Interviewer: The target is Group-specific protein from Bacillus, possibly just one domain of it: MNQQGNTTNLDVNLLIKEYEATITTLISENVKYKTLLKQKAIEEQQLQEEMMRHVAPPAPPAVPTKEIVETEVVA

The starting design is an 83-residue minibinder: SPAETREVARLMDMIVSLIKRLIAIAVKGVVSPGERRELASLLREIDYLFGEIEEAAEDPRLARRLHRIRQKTMRGLKHRAAN

In silico complex, binder last:
């Protein structure tokens, strides 16, 4: 196959495919960076909220025993 | 033709260079008014160069493919420039 050193018969479609891939990579790298920054900001905000509440741990799960009334009847 | 293929490659190199410059500004997180104007100028210049490449394409299928690449690329760049 001669993709050829592509002097006279260079396939413009292949060339464009390579450039499209390059462009996509450049744009994707920016997205990853911005995602990391947003994660850090969220983590900082959550940490600040935790400190301001000096919060008790989440309450134990409250399982309704079923309509509370039933406690006396069913048993 | 080889001359047209070389022109497409040249224009794409220019586009890639401008995209790199746009991304370098956009990832800073804080963009000055002057940099915001530069981002807008870069977007216009990149879009113009894509138009030139579409005109250089002899094959209508290639021109349509280039147009789709242009639309996708410009949408992504505008999003990055705004964020």
């Amino acid at each position: 196959m001669n993709q050829q050193g592509n002097t006279t018969n260079l396939d413009v479609n292949l060339l464009i495919k390579e450039y499209e891939a390059t462009i996509t990579t450049l744009i994707s790298e920016n997205v990853k960076y911005k995602t990391l920054l947003k994660q850090k900001a969220i983590e900082e905000q959550q940490l600040q909220e935790e400190m301001m509440r000096h919060v008790a741990p989440p309450a134990p799960p409250a399982v309704p025993t079923k309509e509370i009334v039933e406690t006396e009847v069913v048993a | 033709s080889p001359a047209e293929t070389r022109e497409v490659a040249r224009l794409m190199d220019m586009i890639v260079s401008l995209i790199k410059r746009l991304i370098a500004i956009a990832v800073k997180g804080v963009v000055s008014p002057g940099e915001r104007r530069e981002l807008a100028s870069l977007l216009r210049e990149i879009d113009y160069l894509f138009g030139e490449i579409e005109e250089a394409a002899e094959d209508p299928r290639l021109a349509r493919r280039l147009h789709r690449i242009r639309q996708k690329t410009m949408r992504g760049l505008k999003h990055r420039a705004a964020n």

Where do they meet?

Designer: Along a mostly helical stretch of the target, where hydrophobic V12, I16, Y19, I23, L26 and I27 lie among polar residues such as E20, N30 and K34. The binder lays its first and third helices against this surface. All structures here come from a model, and the effects on binding are predicted from those interfaces, with nothing measured.

Interviewer: What does I23→L do in the binder's first helix?

Designer: It is predicted to be very helpful, and this mutant becomes the current lead. Isoleucine touches only target N30. Leucine lies against target L26, I27 and N30, with a backbone hydrogen bond to N30. Binder R80 also reaches target I27, while binder I19 lets go of target L26. The two side chains are the same size, so shape probably matters: leucine branches farther from the backbone and generally suits a helix better.

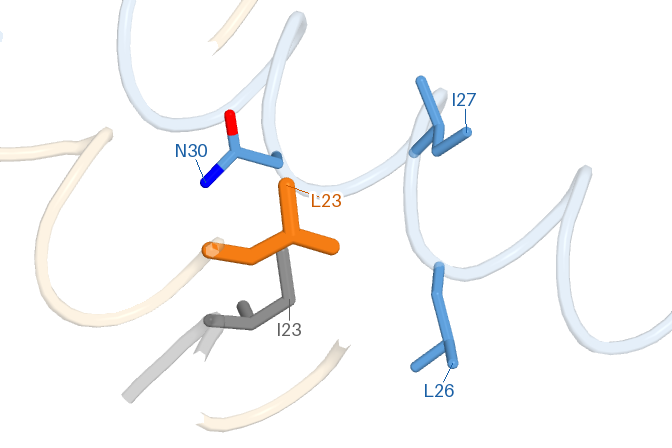
Binder edit I23→L, with the old side chain in gray, the new one in orange, and target L26, I27 and N30 in blue. Here and below, any dashes link polar atoms that lie close in one sampled model; some don't hold up in repeat predictions, and the text doesn't count them.

Interviewer: And N83→D, at the binder's tail?

Designer: The calculation is indifferent, so asparagine stays. Its backbone hydrogen bond to target K34 gives way to a salt bridge with the same lysine. At a chain end, competition from water may leave little to gain from pairing charges.

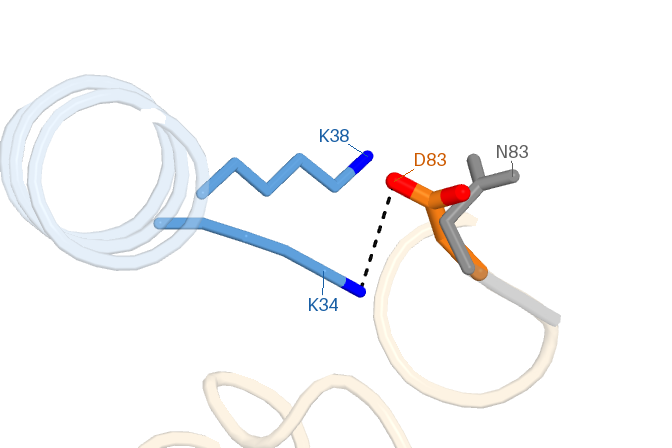
Binder edit N83→D beside target K34 and K38.

Interviewer: What about G29→L, in the loop after the binder's first helix?

Designer: The calculation favors it, and it joins L23 in the current lead. Glycine has no lasting contact, whereas leucine rests on target K34, L37 and K38. Lysines have long hydrocarbon stems, so these plausibly form a hydrophobic patch with L37. A salt bridge also appears between binder K72 and target E20.

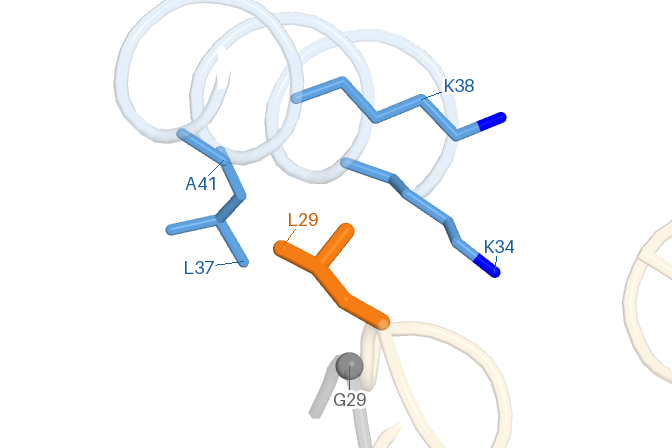
Binder edit G29→L with target K34, L37, K38 and A41.

Interviewer: How does V8→L fare, early in the first helix?

Designer: It is predicted to be harmless, with no gain, and is not kept. Valine touches target V12 and I16, leucine only I16. Binder R65 picks up target I16 and the backbone of N13, while binder K72 loses its salt bridge. These shifts may offset one another.

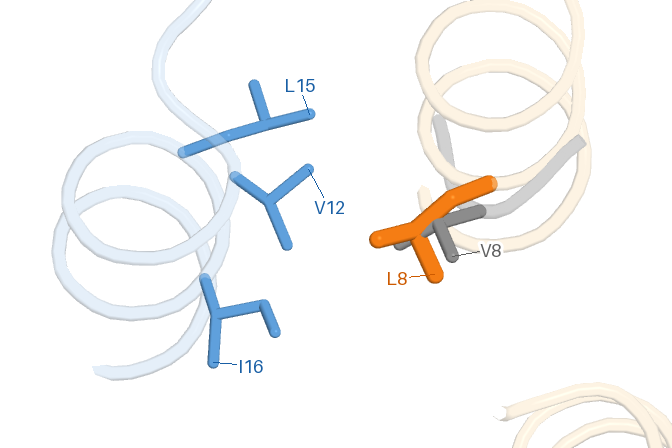
Binder edit V8→L near target V12, L15 and I16.

Interviewer: Suppose binder position 23 turns aromatic, with L23→F.

Designer: That mutant is disfavored, and leucine remains. Phenylalanine covers target L26, I27 and N30, where leucine in the current lead touches L26 and N30. However, the backbone hydrogen bond to N30 goes, as does binder K72's salt bridge. The ring may be too bulky to sit as leucine does, despite added packing elsewhere.

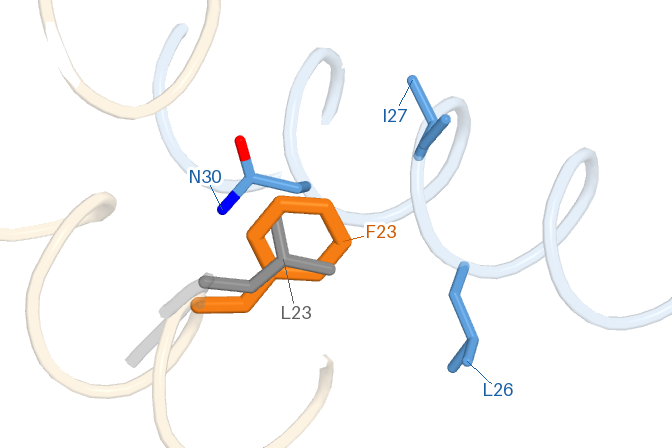
Binder edit L23→F with target L26, I27 and N30.

Interviewer: What happens with R64→K, in the binder's third helix?

Designer: The prediction is essentially unchanged, so arginine stays. Neither side chain holds a contact with the target, and both carry a positive charge.

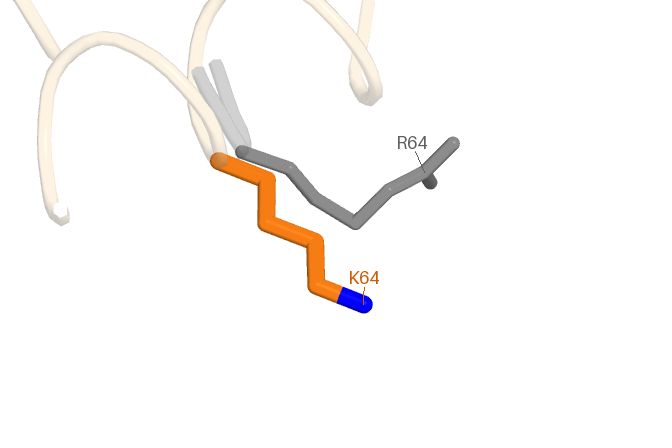
Binder edit R64→K, with no target residue near enough to draw.

Interviewer: And M12→V, in the binder's first helix?

Designer: It is predicted to be harmful and is dropped. Both residues touch target Y19, but with valine that tyrosine loses its hydrogen bond to the backbone of binder A9 and its packing against binder D13. Binder K72's salt bridge goes too. Long, flexible methionine probably fits around the ring better than short, branched valine.

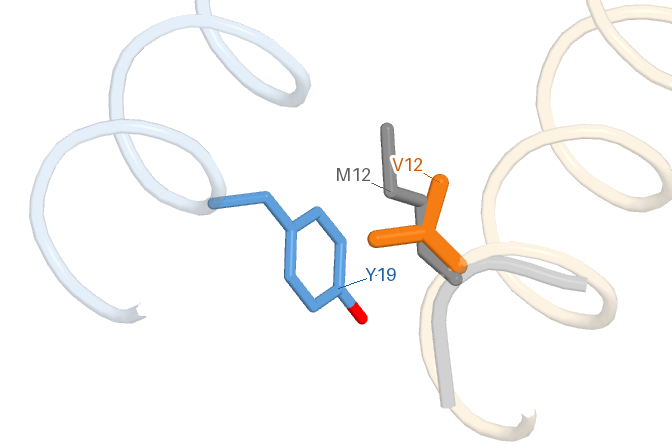
Binder edit M12→V beside target Y19.

Interviewer: What does the calculation make of binder L23→N?

Designer: It strongly disfavors the edit, so leucine stays. Asparagine still touches target N30, but trades packing on target L26 for a hydrogen bond to that residue's backbone. The backbone bond to N30 and binder K72's salt bridge disappear. An amide is costly to strip of water, which likely makes it a poor substitute beside hydrophobic residues.

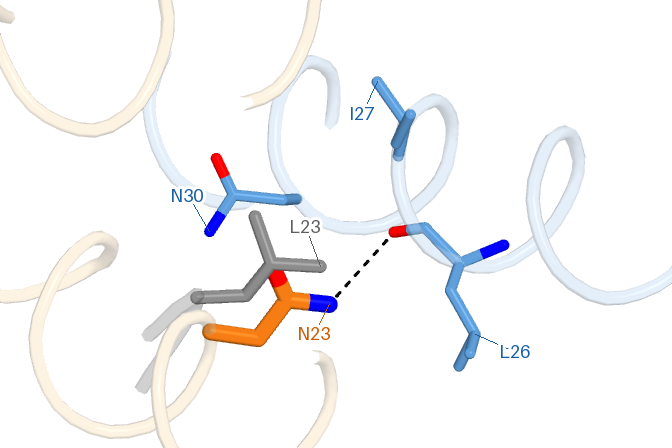
Binder edit L23→N with target L26, I27 and N30.

Interviewer: How about L66→Y, in the third helix?

Designer: This mutant comes out neutral in the calculation and is not carried forward. Tyrosine leans on target I16, as leucine does. Nearby contacts reshuffle, with binder M12 gaining I16 and binder L62 losing it, which suggests room to accommodate a ring.

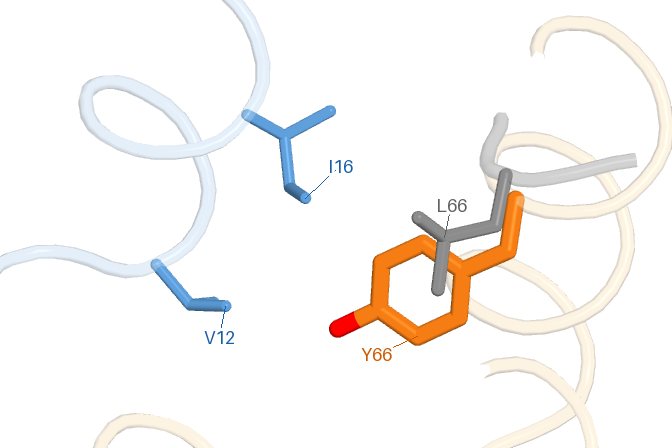
Binder edit L66→Y near target V12 and I16.

Interviewer: And L62→F, one turn earlier on that helix?

Designer: It is predicted to be harmless but no help, leaving the current lead as it is. Either side chain spans target V12 and I16. Binder M12 and I69 gain contact with I16 as binder V8 loses it, so the patch seems to be covered either way.

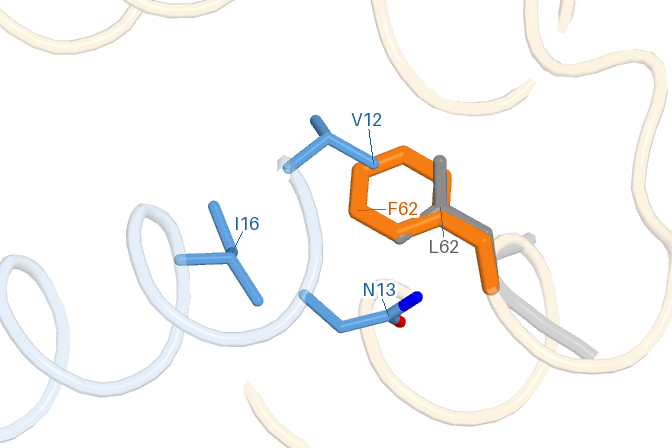
Binder edit L62→F with target V12, N13 and I16.

Interviewer: What comes of A9→V in the binder's first helix?

Designer: The calculation has no preference, and alanine stays. Valine reaches target L15 but gives up the backbone hydrogen bond to target Y19. Binder D13 also stops packing against Y19, and binder V8 against target I16. Since those Y19 losses are tolerated here, they are unlikely to explain M12→V by themselves.

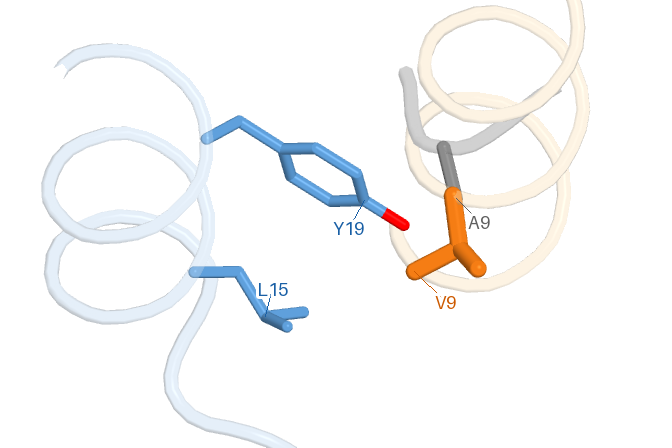
Binder edit A9→V beside target L15 and Y19.

Interviewer: What about K28→Q, in the binder's loop?

Designer: No real effect is predicted, so lysine is retained. Both residues merely graze target K34, probably too lightly for removal of the positive charge to matter.

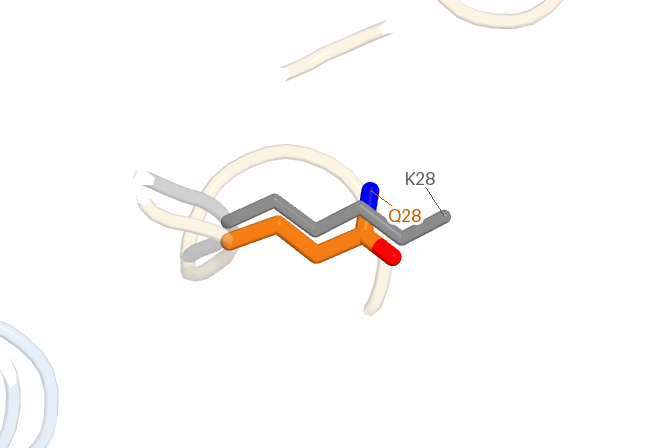
Binder edit K28→Q, with no target residue within drawing range.

Interviewer: How does L77→P fare, late in the third helix?

Designer: It is predicted to be very harmful and is discarded. Leucine sits against target I27, but the mutant cannot be placed reliably on the target, so its contacts are unknown. Proline lacks the backbone hydrogen that a helix needs for bonding, and it probably distorts this segment.

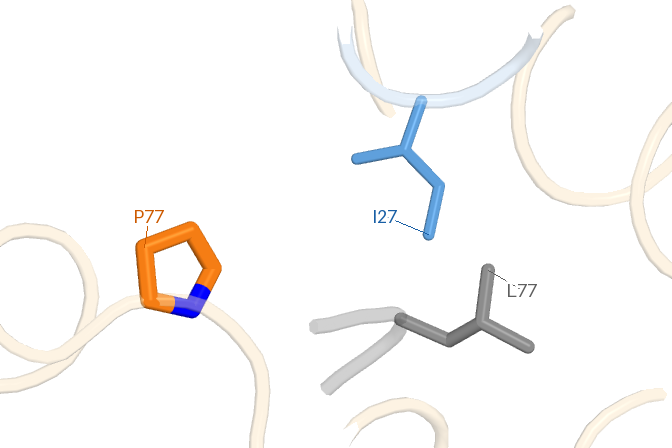
Binder edit L77→P, overlaid on the earlier design's pose, with target I27.

Interviewer: And L77→I at the same place?

Designer: That one is predicted to be harmless, though leucine stays for lack of any gain. Isoleucine preserves the contact with target I27. The position appears to accept either shape, provided the helix holds.

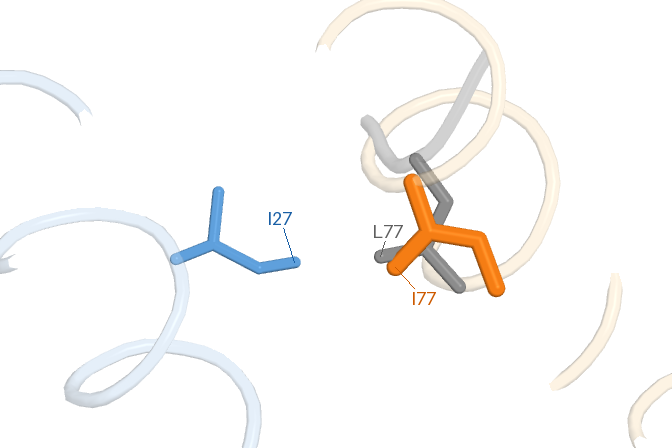
Binder edit L77→I beside target I27.

Interviewer: What does R65→M do in the binder's third helix?

Designer: It is neither favored nor disfavored, and is not adopted. Arginine lies against target K17, bringing positive charges together. Methionine removes that pairing and touches target N13, I16 and K17. The contacts don't explain why this brings no gain.

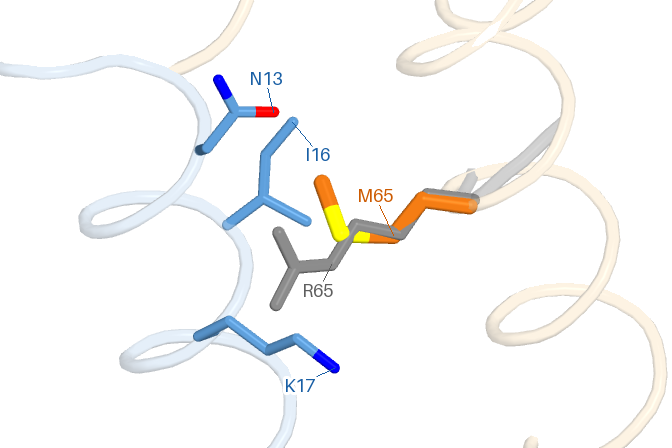
Binder edit R65→M with target N13, I16 and K17.

Interviewer: And V27→Y, at the end of the binder's first helix?

Designer: The calculation disfavors it heavily, so valine remains. Valine nestles against target Y33 and K34, while tyrosine touches Y33 and L37. Binder R80 loses its hydrogen bond to target N30, binder K72 its salt bridge, and binder V8 its contact with target I16. Such scattered losses suggest that the ring shifts the way the whole binder sits.

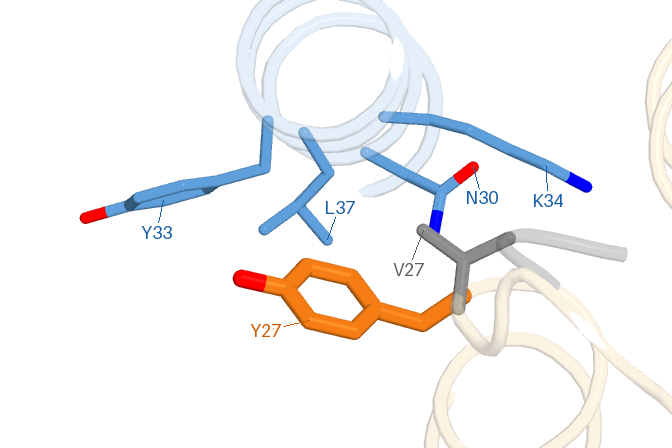
Binder edit V27→Y with target N30, Y33, K34 and L37.

Interviewer: What about N83→D now that the binder carries L29?

Designer: Again it is predicted to be neutral, and asparagine stays. Aspartate gives up the backbone hydrogen bond to target K34 and this time pairs with target K38. Neither lysine seems to reward a salt bridge from the tail.

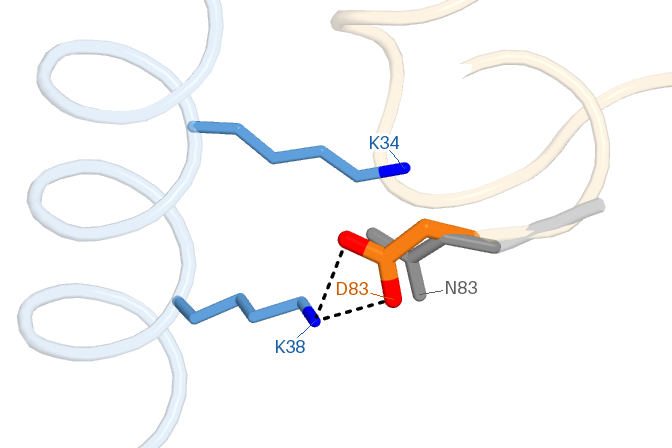
Binder edit N83→D near target K34 and K38.

Interviewer: How does binder V27→W compare with the current lead?

Designer: It is predicted to be harmful and is left out. Tryptophan reaches target L37 but abandons valine's contacts with target Y33 and K34, and binder K72's salt bridge is lost. Both aromatics lose K34, suggesting that a compact residue fits better. Size cannot be everything, though, since the larger tryptophan is less disfavored than tyrosine.

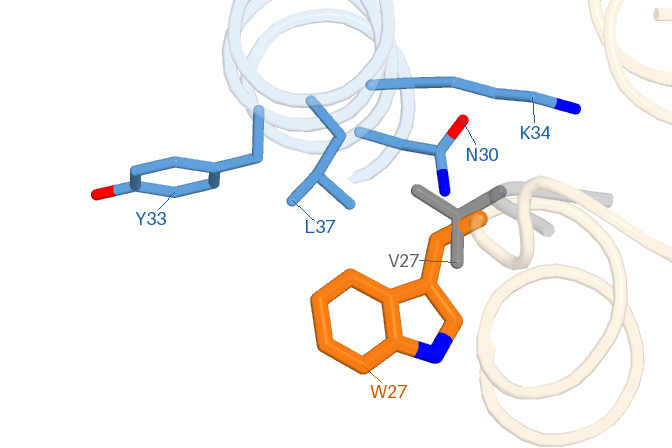
Binder edit V27→W with target N30, Y33, K34 and L37.

Interviewer: And L66→V, in the third helix?

Designer: The calculation puts it level with the current lead, which keeps leucine. Valine still touches target I16, and binder M12 and R65 move onto that residue as binder L62 leaves it. As with tyrosine, neighbors appear to adjust to the change in size.

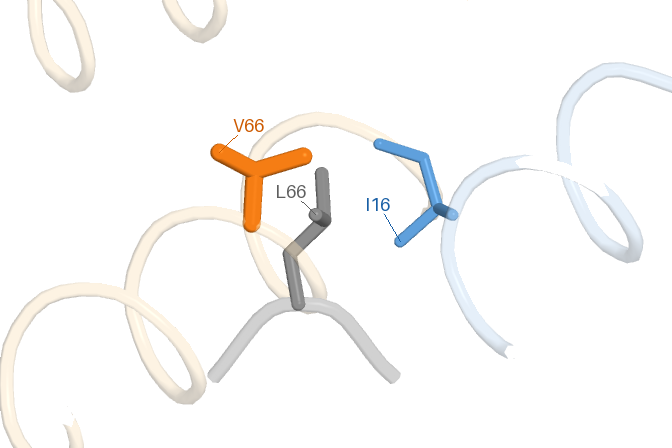
Binder edit L66→V beside target I16.

Interviewer: Which design comes out best overall?

Designer: The one carrying I23→L and G29→L, which is strongly favored over the start and has a confidently predicted interface: SPAETREVARLMDMIVSLIKRLLAIAVKLVVSPGERRELASLLREIDYLFGEIEEAAEDPRLARRLHRIRQKTMRGLKHRAAN

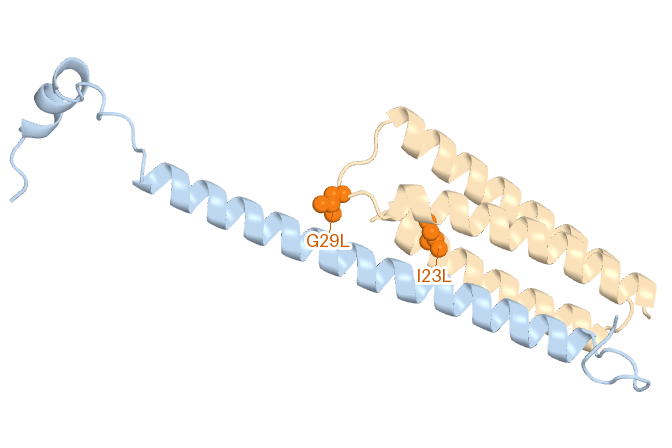
The final complex, with the target in pale blue, the binder in pale orange, and the side chains from I23→L and G29→L as orange spheres.

Interviewer: So what does this target want from a binder?

Designer: The predictions favor well-fitted aliphatic side chains along its helix. On the binder, that means leucine at 23 against target L26 and N30, compact valine at 27 against target Y33 and K34, and leucine at 29 across target K34, L37 and K38. Methionine is preferred to valine at binder position 12, beside target Y19, while leucine or isoleucine serves at 77, against target I27. Binder positions 8, 62 and 66, around target I16, accept each hydrophobic replacement tried.

The calculation argues against phenylalanine or asparagine at binder position 23, large aromatics at 27, and proline at 77. It gives little reason to adjust the charges at 28, 65 or 83. The salt bridge from binder K72 to target E20 vanishes in several disfavored mutants but also in a harmless one, so it is a less dependable guide than the fit of the hydrophobic side chains.